# Minibinder mutations against TraH

The binder covered a patch of the Chryseobacterium conjugal transfer protein TraH where loops bearing exposed hydrophobic side chains met strands bearing charged ones. All structures and outcomes described here came from computation, and none was measured.

Target sequence: MKKTILNSSILLVISFFLFSCKKPKISFDLAKQELTECSNYGLKEVTIDNDSIDKKGFAVELPIILKWEGNTPTPRKISFNNVLKYYKITKDGKRLVSLKLMKNASYKISYHIIGKQDTEIKVWTNKNGKIYKATNENCDER

Starting binder, a 77-residue helical minibinder: NAFVLWAEANLRAMKRRARAGKGLDELLALVEELRRKVVAKFRARKISPEDYDALMGEIDELRALVEEERRRQEAAQ

Co-folded model of the target and the binder:
Amino acid sequence: MKKTILNSSILLVISFFLFSCKKPKISFDLAKQELTECSNYGLKEVTIDNDSIDKKGFAVELPIILKWEGNTPTPRKISFNNVLKYYKITKDGKRLVSLKLMKNASYKISYHIIGKQDTEIKVWTNKNGKIYKATNENCDER
Amino acid sequence: NAFVLWAEANLRAMKRRARAGKGLDELLALVEELRRKVVAKFRARKISPEDYDALMGEIDELRALVEEERRRQEAAQ
């Protein structure tokens, strides 16, 4: 019941909140067709899973993986219209030259940092395979 | 390995379904079908022992997650 002990515990708790772990967060800008990592980790590896299932209930396609293989700091942004050459795009074990999404579908875009919680958003594609809706469209959403 | 990537994508999707709590009986059947496919691939030597062990461990974790959700729903009503 001593003030000194209680004040030290409160200060430790306040300090812990002030150092709050940055959770990785991602957003998708519809106008730019651009994925953004909202802090300073960068988009080192991104997995894009098609939500569509076949009649048995299994995924209809393999995930698309975007992996940064450049020697510069990992970018925080990926333009889906023009993926930089040092982003390796793979599907089914094969390297692709461009990112193409299924028409009239939805995807989970997830971002993983080893030892951190997975972060994901959902996006929807129109008849042309372009993303027209996302669950998080800007980094300022809390 | 294409099969491993496919199995992992399905496991991610099935975990999302388990957490949503929808269609758990159908999901359990699908989990067991996935297990059978993994065993078949391993017996055919199409995946490594390391990948087999990892996938079977993830399948076991998913099954436990689905069963826990079923118990939670039964306790609620």
């Amino acid at each position: 019941m001593k003030k000194t002990i209680l004040n030290s515990s409160i200060l430790l708790v306040i300090s812990f909140f002030l150092f709050s772990c940055k959770k990785p967060k991602i957003s998708f800008d519809l106008a730019k067709q651009e994925l953004t990592e909202c802090s300073n980790y960068g988009l080192k590896e991104v997995t894009i899973d098609n939500d569509s299932i076949d009649k048995k209930g299994f995924a209809v396609e393999l995930p698309i993986i975007l992996k940064w293989e450049g020697n510069t700091p990992t970018p925080r942004k990926i333009s889906f219209n023009n993926v930089l050459k040092y982003y390796k795009i793979t599907k089914d074990g094969k390297r692709l030259v461009s990112l193409k999404l299924m028409k009239n579908a939805s995807y989970k875009i997830s971002y993983h940092i080893i030892g951190k919680q997975d972060t994901e958003i959902k996006v929807w594609t129109n008849k042309n395979g372009k993303i027209y809706k996302a669950t998080n469209e800007n980094c300022d959403e809390r | 390995n294409a099969f491993v990537l496919w199995a992992e994508a399905n496991l991610r999707a099935m975990k999302r379904r388990a957490r949503a709590g929808k269609g758990l009986d159908e999901l359990l059947a699908l989990v067991e079908e996935l297990r059978r496919k993994v065993v078949a691939k391993f017996r055919a030597r199409k995946i490594s022992p390391e990948d087999y062990d990892a996938l079977m461990g993830e399948i076991d974790e998913l099954r436990a997650l689905v069963e826990e959700e079923r118990r939670r729903q039964e306790a609620a009503q």

At the start, binder helices 1 and 2 gathered around target F58, while helix 1 also ran past target L62 and P63 to the charged D49, K108 and E120. Each variant was made from the best design so far, called the parent sequence, and compared with it. All mutations were in the binder.

Variant 1. R16W replaced a helix 1 arginine that formed salt bridges with target D49 and E120 but also lay against the like-charged K108. A54D changed a helix 3 residue with no stable target contact. Under these mutations, predicted binding was better, and both entered the parent sequence. W16 packed against target K108 and E120, binder R19 gained a salt bridge to E120, and D54 made no lasting contact. The indole may have covered the aliphatic parts of those side chains while relieving charge repulsion, although A54D could also have contributed.

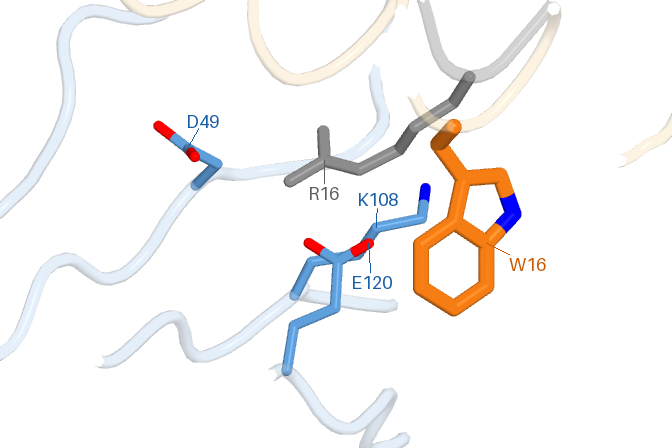
R16W beside target D49, K108 and E120, with the old side chain in gray, the new one in orange and target residues in blue. These views use one predicted model apiece and draw its polar contacts as dashes; the text counts only contacts that most of the models share.

Variant 2. R12Y removed a helix 1 salt bridge to target D49, and L30G removed a helix 2 side chain that rested on target G57 and F58. The computed verdict was a large loss, and the parent was kept. No reliable binding arrangement emerged. Tyrosine cannot supply the positive charge, and glycine both removes packing and tends to destabilize helices, so either could have been responsible.

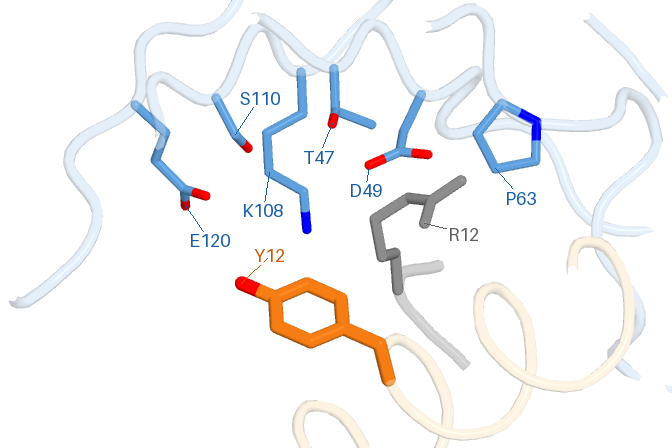
R12Y with target T47, D49, P63 and K108.

Variant 3. E33Q and L34I altered neighbouring helix 2 residues that both lay against target F58. According to the prediction, they made the binder much worse at holding the target, and were dropped. Both new residues still touched F58, and some contacts appeared along helix 1. However, binder W6 lost its hydrogen bond to the target A59 backbone and binder K37 left F58, suggesting that even conservative changes could disturb the fit around this ring.

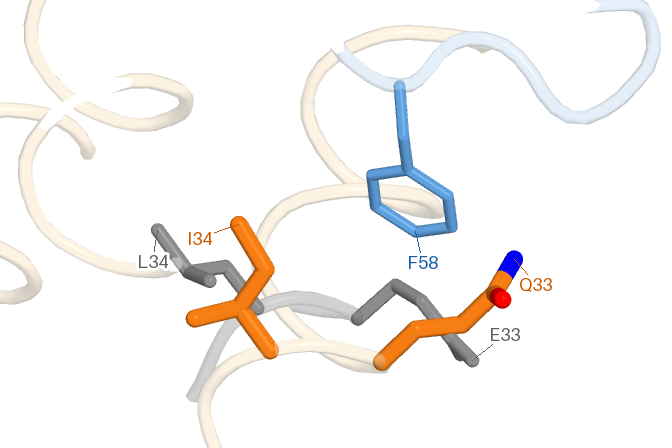
E33Q and L34I beside target F58.

Variant 4. A2I enlarged a helix 1 residue that only grazed target L62 and D92, while L30I reshaped the leucine on target G57 and F58. Predicted binding was far worse than that of the parent sequence, which stayed in place. I2 packed against L62 and D92, and I30 kept the leucine's partners, but binder L5 lost target P63 and W6 lost its bond to target A59. The β-branched side chains may have shifted helix 1.

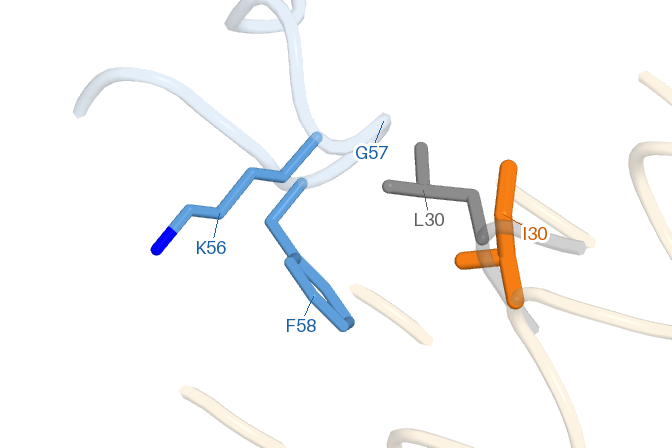
L30I with target K56, G57 and F58.

Variant 5. K37L replaced a helix 2 lysine lying against target F58, and K41Q replaced another that had no consistent target contact. One would expect this variant to bind much more weakly than the parent, and it was discarded. L37 still touched F58, Q41 made no stable contact, and binder R19 lost its salt bridge to target E120. Removing two positive charges near a partly acidic surface may have mattered, but the contacts did little to explain so large a drop.

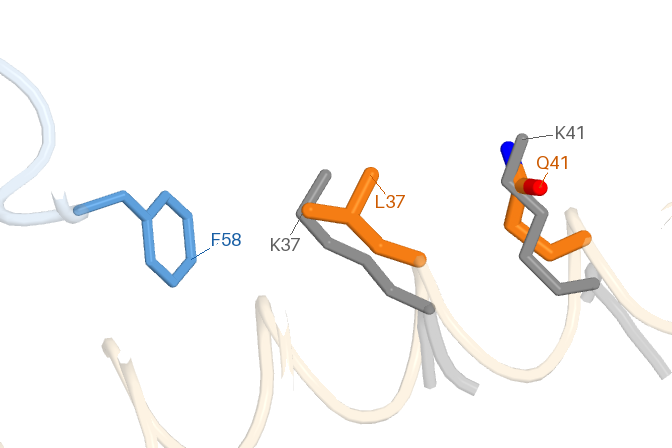
K37L and K41Q, with target F58.

Variant 6. A13Q in helix 1, K22E in a loop and E58S in helix 3 all changed residues without a persistent target contact. The modelled complex was likely tighter than the parent's, and all three were carried forward. Q13 hydrogen-bonded to the backbone of target N50, and binder W16 added contact with target D49, although L5 lost target P63. Binder E22 and S58 made no steady contact. Glutamine's reach offered the simplest explanation, but its effect was not isolated.

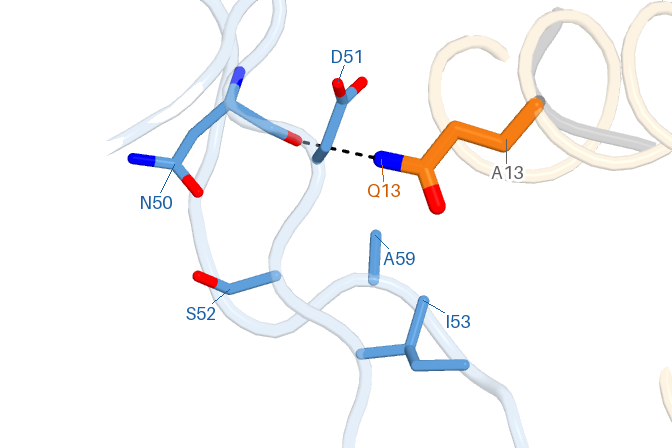
A13Q with target N50, D51, I53 and A59.

Variant 7. R17D and R19V removed helix 1 arginines that bonded to the target G57 backbone and to target E120, respectively. E33K reversed a charge beside target F58. Under these mutations, predicted binding was far worse, and none was retained. The binder could not be placed with confidence. Aspartate cannot donate arginine's hydrogen bond and valine cannot form a salt bridge, so several losses may have added up.

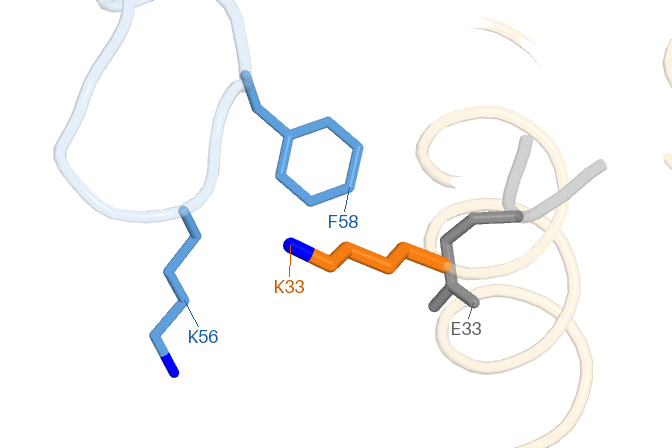
E33K beside target K56 and F58.

Variant 8. N10H replaced a helix 1 asparagine that nestled against target F58 and A59 and hydrogen-bonded to the A59 backbone. Q13N shortened the side chain reaching target N50, and L30E put a charge in place of the leucine on target G57 and F58. The prediction was a heavy loss, leaving the parent unchanged. No dependable complex was modelled. Backbone hydrogen bonds need precise geometry, which both helix 1 mutations may have spoiled, and glutamate probably suited the aromatic ring poorly.

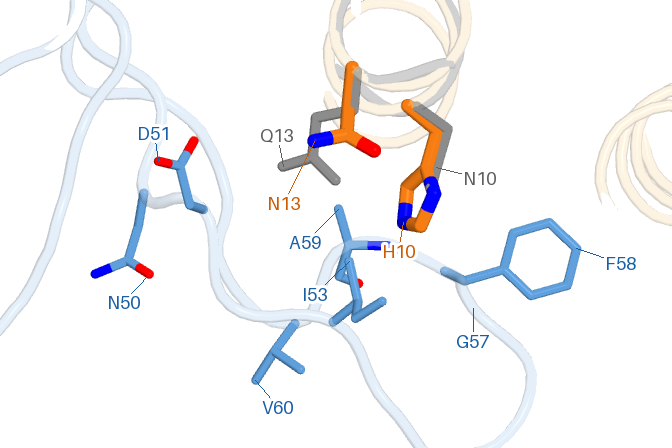
Q13N and N10H overlaid on the parent's pose, with target N50, D51, F58 and A59.

Variant 9. N10V removed the amide bonded to target A59, R12W the charge paired with target D49, and L30D the hydrophobic side chain on target G57 and F58. According to the prediction, the binder became far worse at holding the target, and the variant was set aside. It docked differently, with none of the new residues in stable contact. Losing three attachment points together probably left too little to favor the original position.

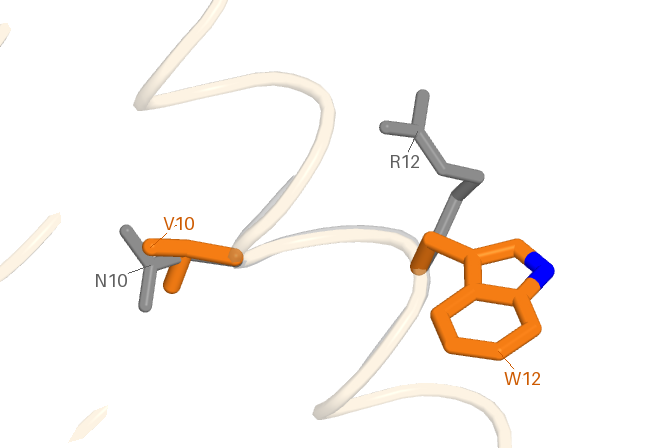
N10V and R12W, with the parent binder overlaid on the variant's pose and no target residue near enough to draw.

Variant 10. L5K changed a helix 1 leucine that by then only brushed target L62, P63 and I65. R17Q replaced the arginine bonded to the target G57 backbone. Computed binding was worse than that of the parent sequence, so neither was kept. K5 packed against P63, but Q17 had no lasting contact and binder W16 lost target D49. Glutamine may have been too short to reach G57, and lysine's charge may have been unwelcome beside hydrophobic residues.

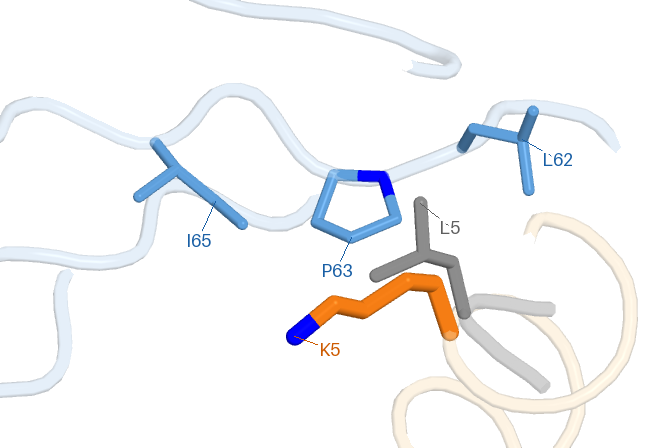
L5K with target L62, P63 and I65.

Variant 11. W16R restored arginine where tryptophan lay across target D49, K108 and E120, and K37L again replaced the lysine on target F58. One would expect this variant to bind more weakly than the parent, and it was not adopted. R16 regained both salt bridges, along with its closeness to the positive K108, while L37 stayed on F58. Binder A9 also contacted target P63, and Q13 bonded to the target D51 backbone. The result fitted a preference for tryptophan at position 16, but K37L had also been part of an earlier loss.

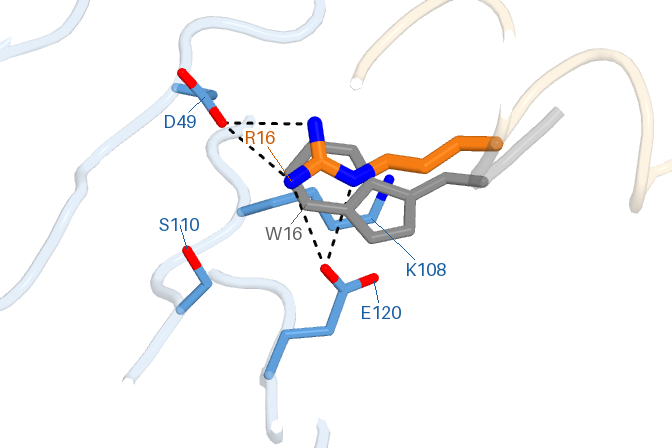
W16R with target D49, K108, S110 and E120.

Variant 12. N10Q lengthened the side chain bonded to target A59, R12K changed the group paired with target D49, and Q13L removed the amide bonded to target N50. The predicted complex was likely far looser than the parent's, and the mutations were rejected. Its arrangement was too uncertain to assign contacts. Leucine's side chain cannot hydrogen-bond, and the other two substitutions may have preserved the chemistry while losing the geometry.

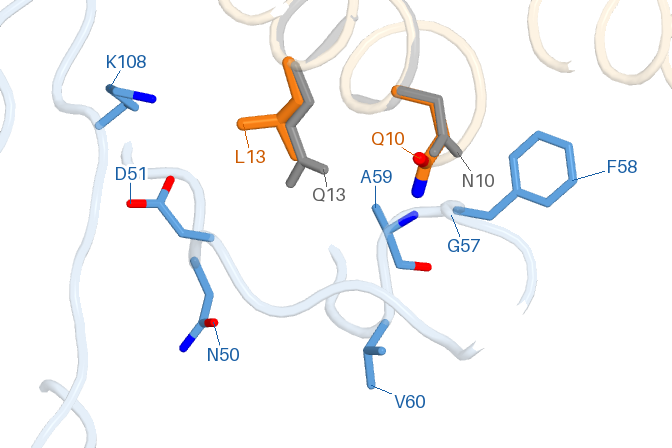
Q13L and N10Q overlaid on the parent's pose, with target N50, F58 and A59.

Variant 13. A9E enlarged a helix 1 alanine in marginal contact with target D49 and P63, and N10T replaced the asparagine on target F58 and A59. Under this pair, predicted binding was much worse, and the parent remained. No trustworthy placement was found. Glutamate may have been repelled by D49, while threonine may have fallen short of the A59 backbone.

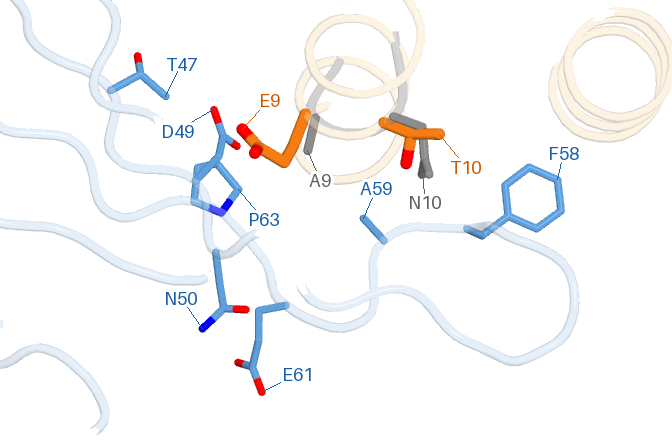
N10T and A9E overlaid on the parent's pose, with target D49, F58, A59 and P63.

Variant 14. R17F replaced the hydrogen-bond donor to target G57, and L30R replaced the leucine against target G57 and F58. The computed verdict was a large loss, so neither went forward. The model settled on no convincing complex. Phenylalanine cannot make the backbone bond, and a long, charged arginine may have fitted poorly in leucine's place.

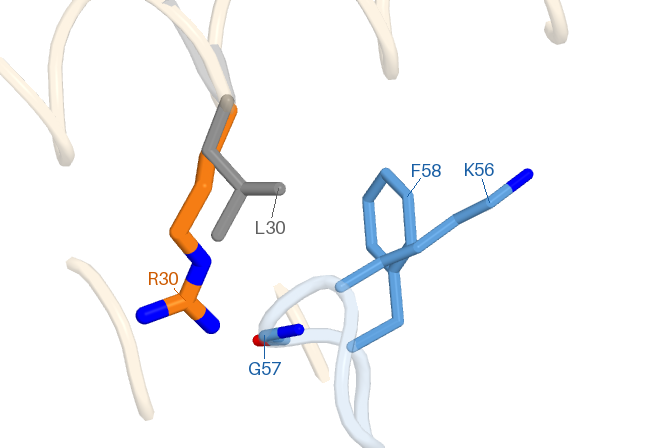
L30R overlaid on the parent's pose, with target K56, G57 and F58.

Variant 15. G23P in the loop between helices 1 and 2, and E50D in helix 3, changed residues with no stable target contact. According to the prediction, they made the binder better at holding the target, and both joined the parent sequence. Neither new residue made a steady contact, but binder K15 gained a salt bridge to target D118 and W16 reached target S110, while L34 left target F58. Proline may have stiffened the loop and adjusted the helices, though the contacts did not establish a cause.

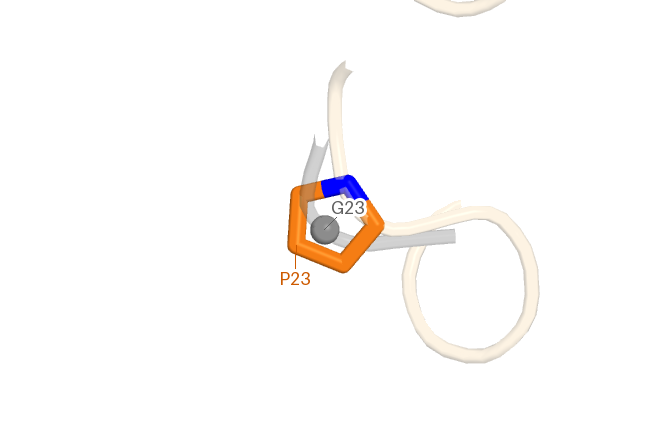
G23P, with no target residue near enough to draw.

Variant 16. A2S added a hydroxyl where alanine skimmed target L62 and D92, and R19K changed a helix 1 residue that no longer held a steady contact. Predicted binding was about on par with that of the parent sequence, which was retained. S2 hydrogen-bonded to D92, binder L5 packed against the same residue, and K19 remained free. An exposed hydrogen bond may have gained little over bonding to water.

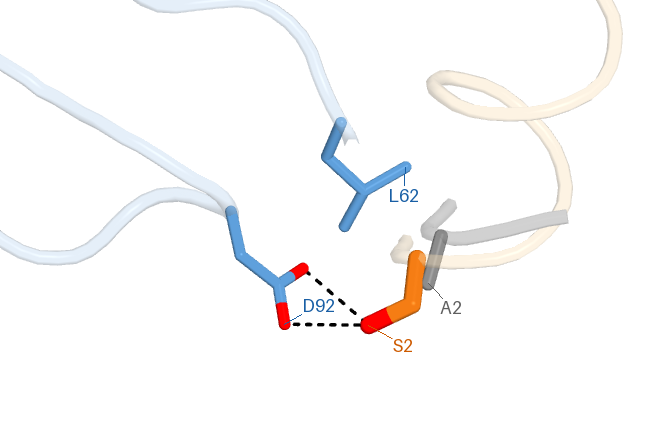
A2S with target L62 and D92.

Variant 17. N10E replaced the asparagine bonded to target A59, and E33D shortened the helix 2 glutamate against target F58. One would expect this variant to bind far more weakly than the parent, and it was dropped. No confident docking resulted. A charged glutamate lacks asparagine's hydrogen-bond donor and would be costly to bury beside F58, while aspartate may have offered the ring less surface.

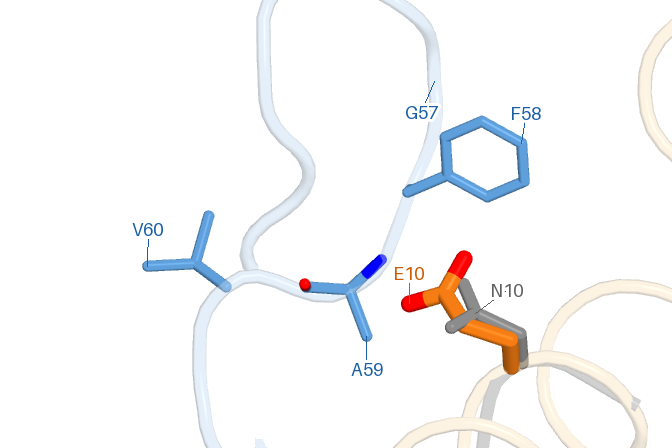
N10E overlaid on the parent's pose, with target G57, F58, A59 and V60.

The best design overall was variant 15, carrying A13Q, R16W, K22E, G23P, E50D, A54D and E58S. It had a confidently modelled interface and was predicted to bind far better than the starting binder.

Final sequence: NAFVLWAEANLRQMKWRARAGEPLDELLALVEELRRKVVAKFRARKISPDDYDDLMGSIDELRALVEEERRRQEAAQ

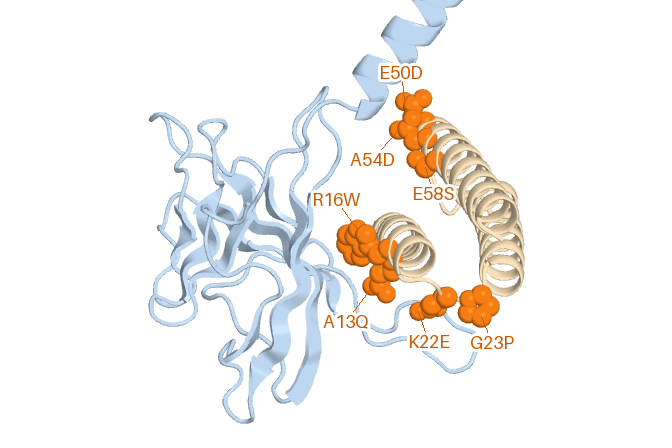
The whole final complex, with the target in pale blue, the binder in pale orange and side chains that differ from the start as orange spheres.

The predictions favored a binder that enclosed target F58 with aromatic W6, hydrophobic M14 and L30, the small amide N10, and the long side chains of E33 and K37. They also favored hydrogen bonds to the target backbone: W6 and N10 to A59, Q13 to N50, and R17 to G57. On the charged part of the target, the preferred combination was binder R12 paired with D49, K15 paired with D118, and the broad, neutral W16 lying across D49, K108, S110 and E120.

Because mutations always came in groups, the needs of single positions remained inferences. Still, every variant that altered binder N10, R12, L30 or E33 was predicted to be far worse, even with similar side chains, and those altering R17 or K37 also lost ground. The predictions argued against reshaping the pocket around target F58, removing backbone hydrogen-bond donors, or placing a positive charge against target K108, and favored keeping this core intact while adding contacts around it.